Redesigning a nanobody against a HicA family toxin

The target is a HicA family toxin from a type II toxin-antitoxin system.

Target sequence: MRIPRDLTGIQLIKLLKPFGYEVVRQTGSHVRIETTQNGQHHETIPRHDPIKIGTLNNILKNVADHFDLTKEELAQKLFK

Starting nanobody, numbered sequentially along the chain: DVQLVESGGGLVQPGGSLRLSCAASGFISSLRRMGWFRQAPGKEREFIGAILLSVGITFYAVSVKGRFTISRDNSKNTLYLQMNSLRPEDTAVYYCAARSRPSKYSDDYDYWGQGTLVTVSS

Structure prediction before any mutation:
Amino acid sequence: MRIPRDLTGIQLIKLLKPFGYEVVRQTGSHVRIETTQNGQHHETIPRHDPIKIGTLNNILKNVADHFDLTKEELAQKLFK
Amino acid sequence: DVQLVESGGGLVQPGGSLRLSCAASGFISSLRRMGWFRQAPGKEREFIGAILLSVGITFYAVSVKGRFTISRDNSKNTLYLQMNSLRPEDTAVYYCAARSRPSKYSDDYDYWGQGTLVTVSS
Repeated sequence: MRIPRDLTGIQLIKLLKPFGYEVVRQTGSHVRIETTQNGQHHETIPRHDPIKIGTLNNILKNVADHFDLTKEELAQKLFK
Repeated sequence: DVQLVESGGGLVQPGGSLRLSCAASGFISSLRRMGWFRQAPGKEREFIGAILLSVGITFYAVSVKGRFTISRDNSKNTLYLQMNSLRPEDTAVYYCAARSRPSKYSDDYDYWGQGTLVTVSS
């Protein structure tokens, strides 16, 4: 599994678009993204700054859990 | 309950193609994920690939990536496995599987078909 080190929120949002995530609110340096696919789910992420690896891992775990994927399966789909 | 019935298995030459079908019936509206597995004699069951039913996203094991394609026909509640560039090592019983509950384990499926035999031999 390969997770990029300098991924920004804008880049992650583009990668998550096939999963139905859209920006619904921006507050300062962070954006809230939401999907209605497979139920409602949201994340709040930094928009421009590279996402810290620990935060990115948590976001990926939460998205994977929502879609009944392993984190590894999700990463394979996002970062190929 | 959900019932899964595979079909389309058979004998095919190396380099050939074959399309497997999996007909789903019963409480199929509860399904979240469907997938394909295979088991060669004397070996562990191997994950081939799956589709997320909510978004239609597919993913594949490395051993079959680029050769196998999963698709579905929602009007017929049928999952397909298109197998191209078949090799003798693809010989196995192929199983359709489905999952209706959340799980963090990629091999944790609730429903399984009986299997269909694919033999790749010259």

All the structures and outcomes described here are computed predictions, and none comes from an experiment.

What does R33F do to the starting design? R33, in the nanobody's CDR1 loop, forms a salt bridge with target E73 and a hydrogen bond to the backbone of target D68. Computed binding goes down, so the starting design remains the current lead. The variant cannot be placed reliably on the target, but phenylalanine has neither a charge nor a side-chain hydrogen bond donor, so it probably forfeits both interactions.

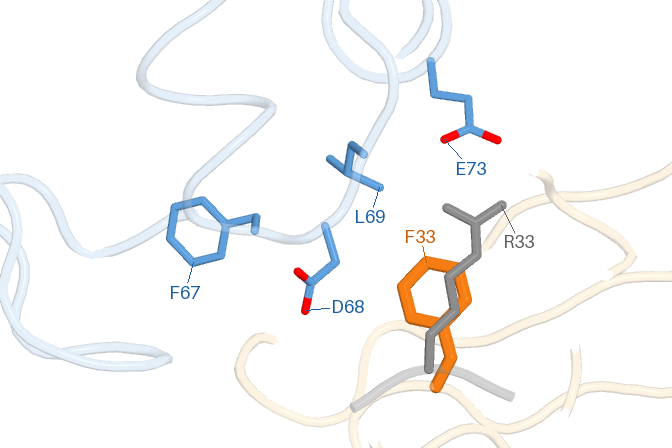
R33F is shown beside target F67, D68, L69 and E73, with the old side chain in gray, the new one in orange and target residues in blue. These views use one predicted model apiece and draw its polar contacts as dashes; the text goes by what most predictions agree on, which may be fewer bonds.

How does I57D fare? In CDR2, I57 rests against target P18, F19 and K77. The variant is inferior by the score, and its contacts are uncertain. Aspartate could in principle pair with the lysine, but pressing a charge against proline and phenylalanine likely costs more than that pairing returns.

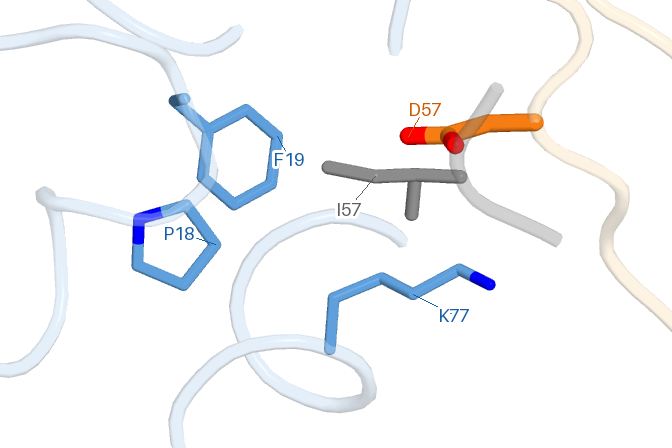
I57D is shown with target P18, F19 and K77.

What happens when R33Y, F59L and S106L come together? Binder R33 holds target D68 and E73, F59 in CDR2 lies against target L69 and E73, and S106 in CDR3 only grazes E73. Computed binding drops, and no dependable pose emerges. The loss of arginine is a plausible cause, given the first trial, though the three effects cannot be separated.

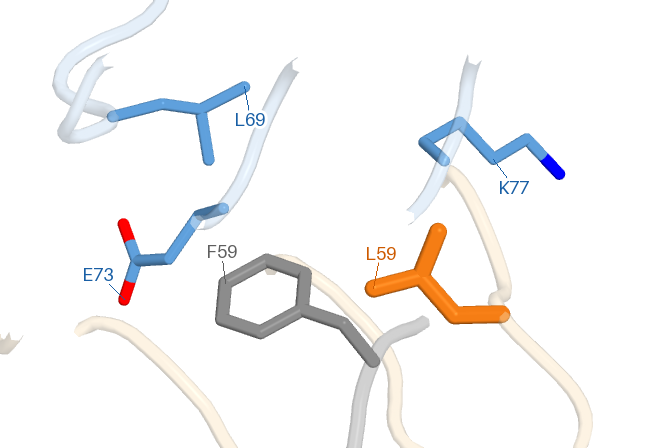
F59L is shown with target L69, E73 and K77.

Does I28T make a difference? I28 belongs to CDR1 and has no consistent contact with the target. The score is essentially unchanged, and the substitution is not kept. Threonine makes no lasting contact either, which is presumably why a smaller, more polar side chain matters so little here.

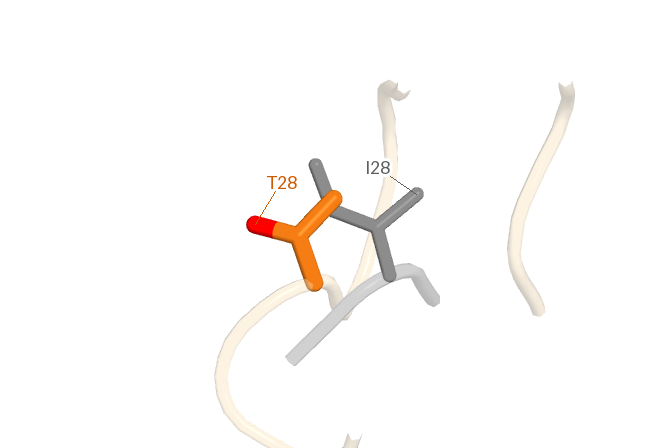
I28T is shown with no target residue near enough to draw.

What about I57P? This replaces the isoleucine that meets target P18, F19 and K77. The design is inferior by the score, with no trustworthy placement on the target. Proline is nonpolar, but it has a shorter reach and constrains the backbone, so it may cover this patch poorly or distort CDR2.

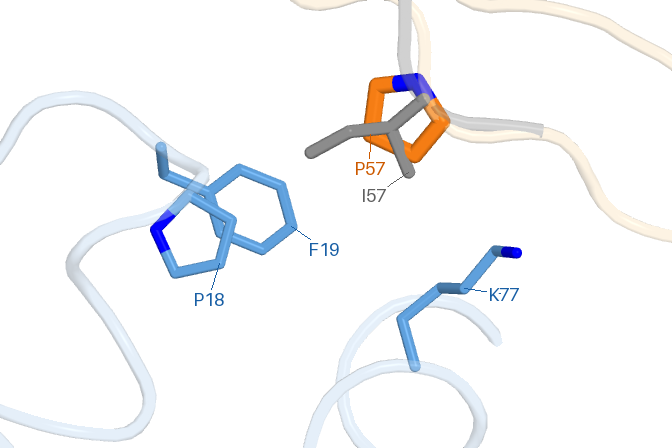
I57P appears beside target P18, F19 and K77.

How do R32E, S54A, K104R and S106A work as a set? Binder R32 and K104 form salt bridges with target D68 and D65 respectively, while binder S54 touches target N38 and binder S106 brushes target E73. Computed binding falls. The new contacts are unresolved, but the charge reversal is the natural suspect, since it would put a glutamate beside the target's acidic D68. The other substitutions may contribute too.

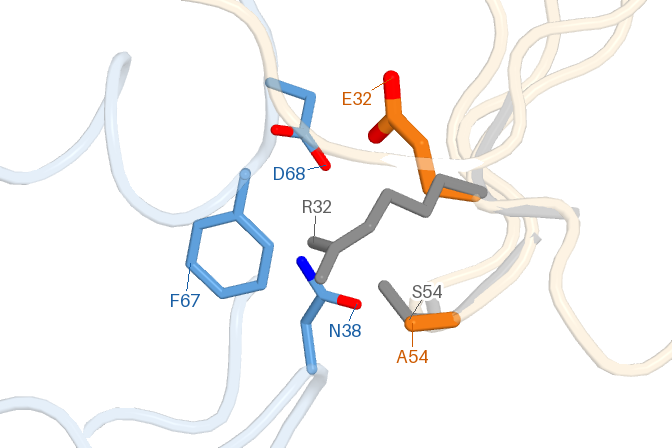
S54A and R32E are laid onto the earlier design's pose, near target N38, F67 and D68.

What does R99K change? R99, in CDR3, donates a hydrogen bond to the backbone of target D68. Computed binding stays about level, and the current lead keeps its arginine. Lysine is also a positively charged donor and might fill the same role, although the pose is too uncertain to confirm it.

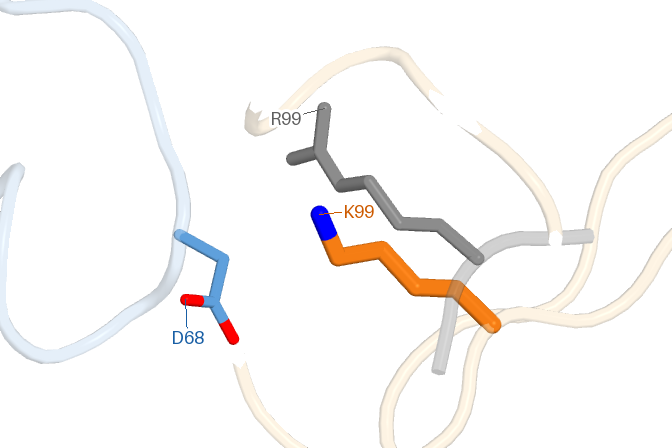
R99K is shown with target D68.

How does the same exchange play out in CDR1, as R32K? R32 lies against target D68 and forms a salt bridge with it. The two designs are comparable by the score, so the substitution is not carried forward. No reliable geometry is available, but the result suggests that a positive charge here matters more than the exact group carrying it.

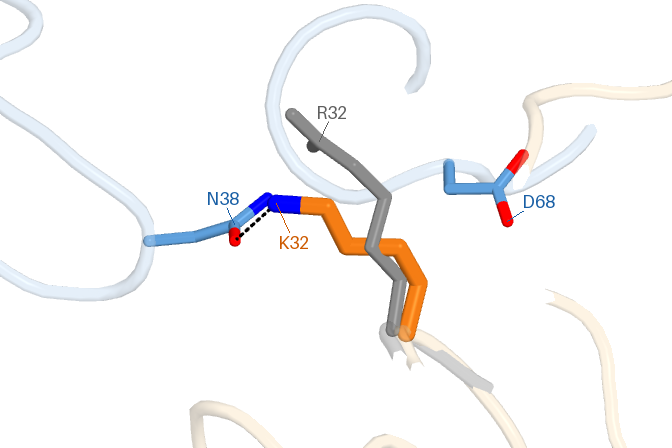
R32K is shown with target N38 and D68.

What comes of S54D, K104H and S106L? In the current lead, S54 meets target N38, K104 pairs with target D65 while sitting near the like charge of target K61, and S106 skims target E73. The variant is inferior by the score and has no well-defined pose. Adding an acid and trading lysine for a mostly neutral histidine both make the binder less positive, which may suit this acidic site poorly.

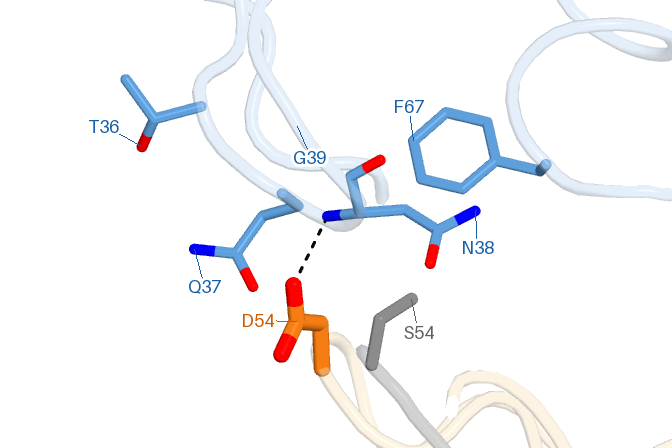
S54D is shown among target T36, Q37, N38, G39 and F67.

Where do L52Y, S54L and P102E take the design? In CDR2, L52 contacts target L69 and S54 contacts target N38, while P102 in CDR3 just reaches target D68. Computed binding goes down. With the placement in doubt, two explanations remain open: the larger side chains could crowd CDR2, or the new glutamate could be repelled by target D68.

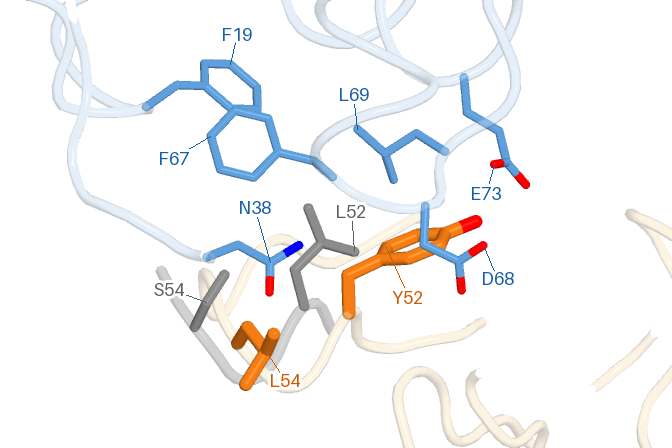
L52Y and S54L appear with target F19, N38, F67, D68, L69 and E73.

What is the effect of S54N, F59H, R99V and K104H? The original residues touch, in order, target N38, the L69 and E73 pair, the D68 backbone, and D65. This combination is inferior by the score, and its contacts cannot be read with confidence. It removes two positive charges and makes position 59 more polar, any of which might weaken the predicted interface.

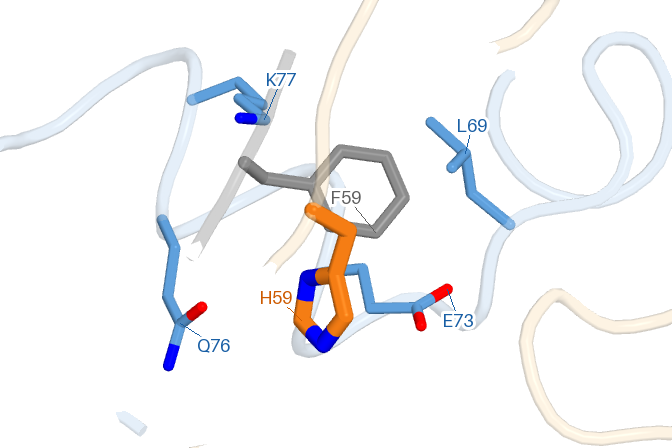
F59H is shown with target L69, E73, Q76 and K77.

How does the design respond to S54A, S100T, P102R and S106A? Binder S54 sits against target N38. In CDR3, S100 has no regular partner, and P102 and S106 only graze target D68 and E73 respectively. Computed binding is about the same, and the current lead stays. The variant's pose is unsettled, so these mostly peripheral changes may each do little, or their effects may cancel.

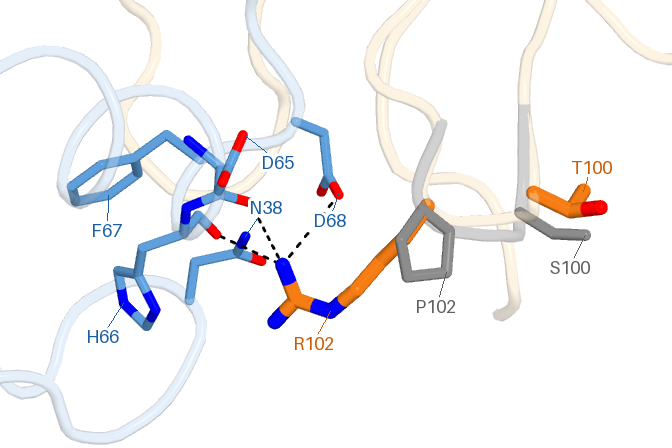
P102R and S100T are shown with target N38, D65, H66, F67 and D68.

Does L52I alter the outcome? Binder L52 makes a hydrophobic contact with target L69. The score hardly moves, and leucine is retained. Isoleucine has the same size and a similarly oily character, so it could plausibly serve the same purpose, though the prediction does not establish where it sits.

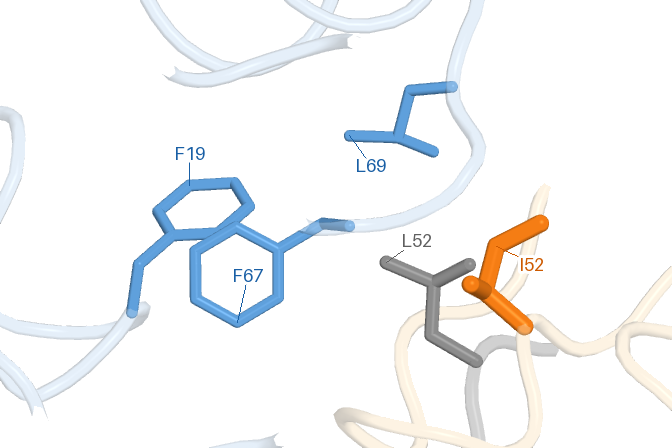
L52I appears beside target F19, F67 and L69.

What follows from L52Y, I57R and K104R? Binder L52 touches target L69, binder I57 covers target P18, F19 and K77, and binder K104 pairs with target D65. Computed binding declines, without a credible pose to explain it. Arginine at 57 would bring a positive charge to a largely nonpolar patch beside a lysine. However, L52Y and K104R have each appeared in another inferior combination, so the blame cannot be assigned.

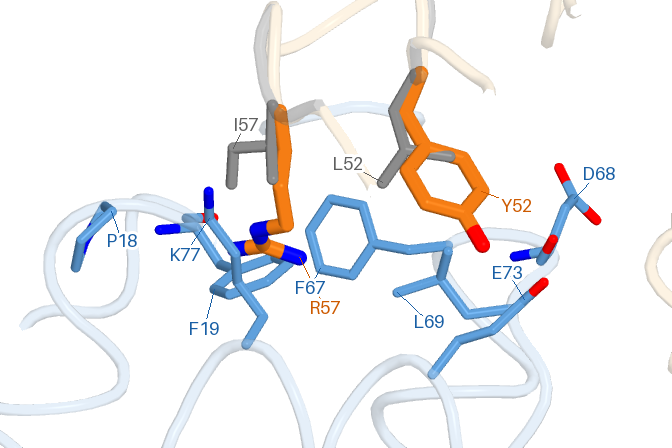
I57R and L52Y are laid onto the earlier design's pose, with target residues including P18, F19, L69 and K77.

How do I57L, F59Y, R99A and S103E compare with the current lead? Binder I57 and F59 together span target P18, F19, L69, E73 and K77. In CDR3, R99 bonds to the backbone of target D68, which S103 lightly touches. The variant is inferior by the score, and its arrangement on the target is unclear. The CDR2 changes are chemically mild, so one reasonable guess is that removing a base and adding an acid near target D68 is costly.

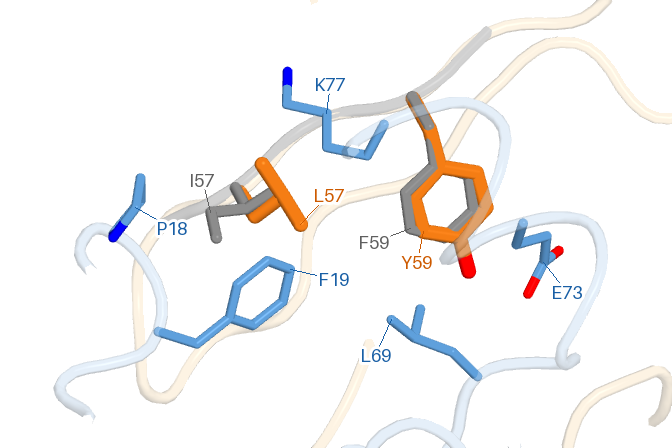
I57L and F59Y are laid onto the earlier design's pose, beside target P18, F19, L69, E73 and K77.

What do F59L, P102R and Y105D do together? Binder F59 lies against target L69 and E73, while in CDR3, P102 grazes target D68 and Y105 has no stable contact. Computed binding goes up, and this design becomes the current lead with all three substitutions.

Binder L59 now rests on target E73 and K77, and binder D105 has no steady partner. The new R102 lies along target D68, forms a salt bridge with it and donates a hydrogen bond to the backbone of target H66. Those polar contacts are an attractive explanation. Yet P102R was earlier part of a neutral set and F59L part of an inferior one, so the gain can only be credited to the combination.

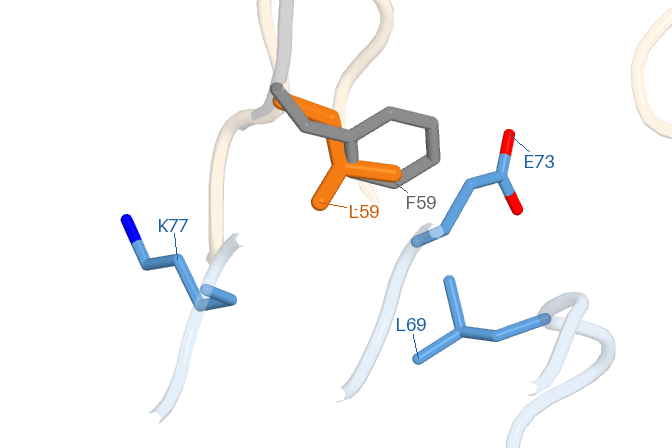
F59L is shown with target L69, E73 and K77.

What happens with R33N, I57R, R99T and S106T? In the current lead, R33 forms a salt bridge with target E73, I57 covers target P18, F19 and K77, R99 bonds to the backbone of target D68, and S106 brushes target T70 and E73. Computed binding goes down sharply, and none of the four is kept. No convincing pose is found. Positions 33 and 57 have each proved sensitive alone, and disturbing both while shortening the side chain at 99 probably removes several supports at once.

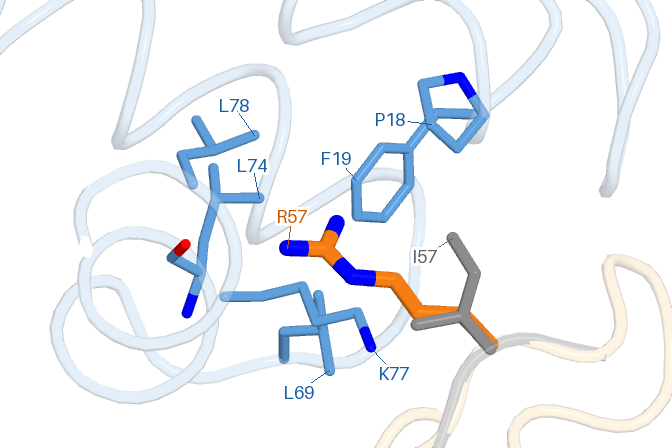
I57R is laid onto the earlier design's pose, among target P18, F19, L69, L74, K77 and L78.

How do I28T, S103R, S106V and D107N fare? Binder I28 and D107 have no persistent contact with the target. Binder S103 just reaches target D68, and binder S106 skims target T70 and E73. The variant is far superior by the score and becomes the current lead, carrying all four forward.

Of the new residues, only V106 engages the target steadily, settling against D68, L69 and T70. Elsewhere, binder V55 shifts from target F67 to F19, and binder L59 picks up target L69. Binder R99 trades its hydrogen bond to the backbone of target D68 for a salt bridge with that residue, while binder R102 no longer lies closely against it. Valine may supply nonpolar bulk that serine lacked, and S103R and D107N make CDR3 more positive near an acidic surface. I28T was neutral alone, but no trial isolates the other three.

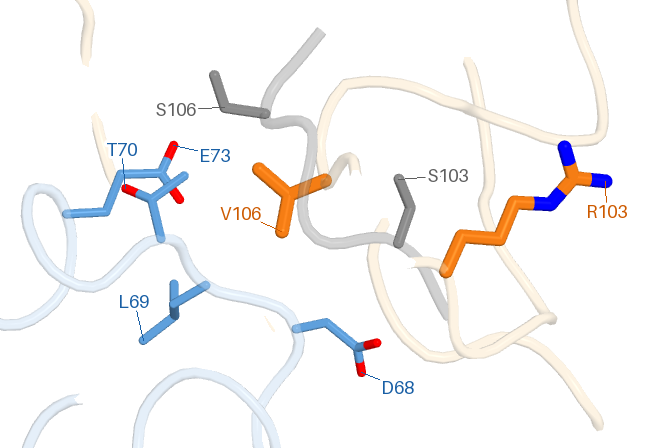
S106V and S103R are shown with target D68, L69, T70 and E73.

What does L53V do? L53 sits in CDR2 and has no consistent contact with the target. Computed binding rises, and the variant becomes the current lead. Valine makes no steady contact either. The one gain is between binder L59 and target K77, a contact also seen when L59 first arrived and perhaps a marginal one. A small adjustment of the loop is possible, but the contacts do not really explain this result.

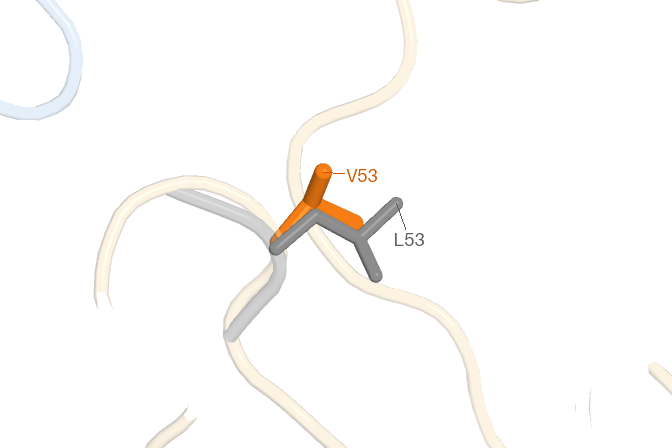
L53V is shown with no target residue close enough to draw.

That design is the best overall. It carries I28T, L53V, F59L, P102R, S103R, Y105D, S106V and D107N, and is far superior to the starting nanobody by the score. Its interface is predicted with moderate confidence.

Final sequence: DVQLVESGGGLVQPGGSLRLSCAASGFTSSLRRMGWFRQAPGKEREFIGAILVSVGITLYAVSVKGRFTISRDNSKNTLYLQMNSLRPEDTAVYYCAARSRRRKDVNDYDYWGQGTLVTVSS

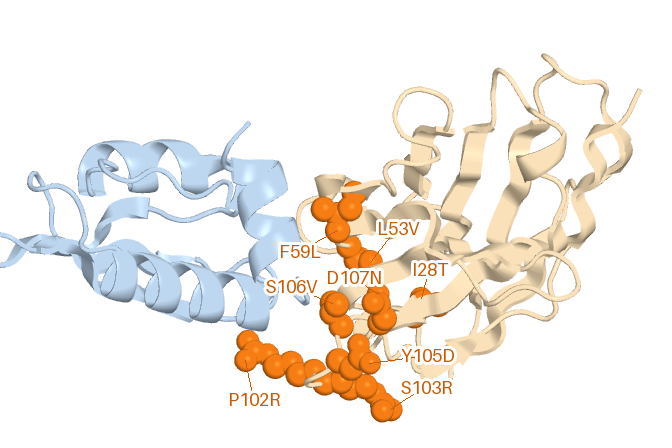
The whole final complex is shown with the target in pale blue, the binder in pale orange and the side chains that differ from the start as orange spheres.

The predictions favor a binder that meets the target's D68 and E73 with positive, hydrogen-bonding side chains. In the final model, binder R32 and R99 form salt bridges with target D68, and binder R33 bonds to the D68 backbone while pairing with target E73. Binder R32 and R102 also form hydrogen bonds to target H66. Lysine scores about as well as arginine at 32 or 99 in the starting design, whereas every variant that replaces R33 is inferior.

Beside those charges, the predictions favor modestly sized aliphatic side chains. Binder I57 covers target P18, F19 and K77, with the backbone of neighboring T58 hydrogen bonding to that lysine. Binder L52, L59 and V106 gather around target L69, and isoleucine is tolerated at 52. Binder S54 meets the target loop at Q37 and N38, while binder V55 touches target F19 and Q37.

The clearest things to avoid, on these predictions, are phenylalanine at binder position 33 and aspartate or proline at 57, each of which lowers computed binding alone. Combined substitutions argue more tentatively against tyrosine at 52, arginine at 57, a short uncharged residue at 99, and acidic side chains facing the target's D68.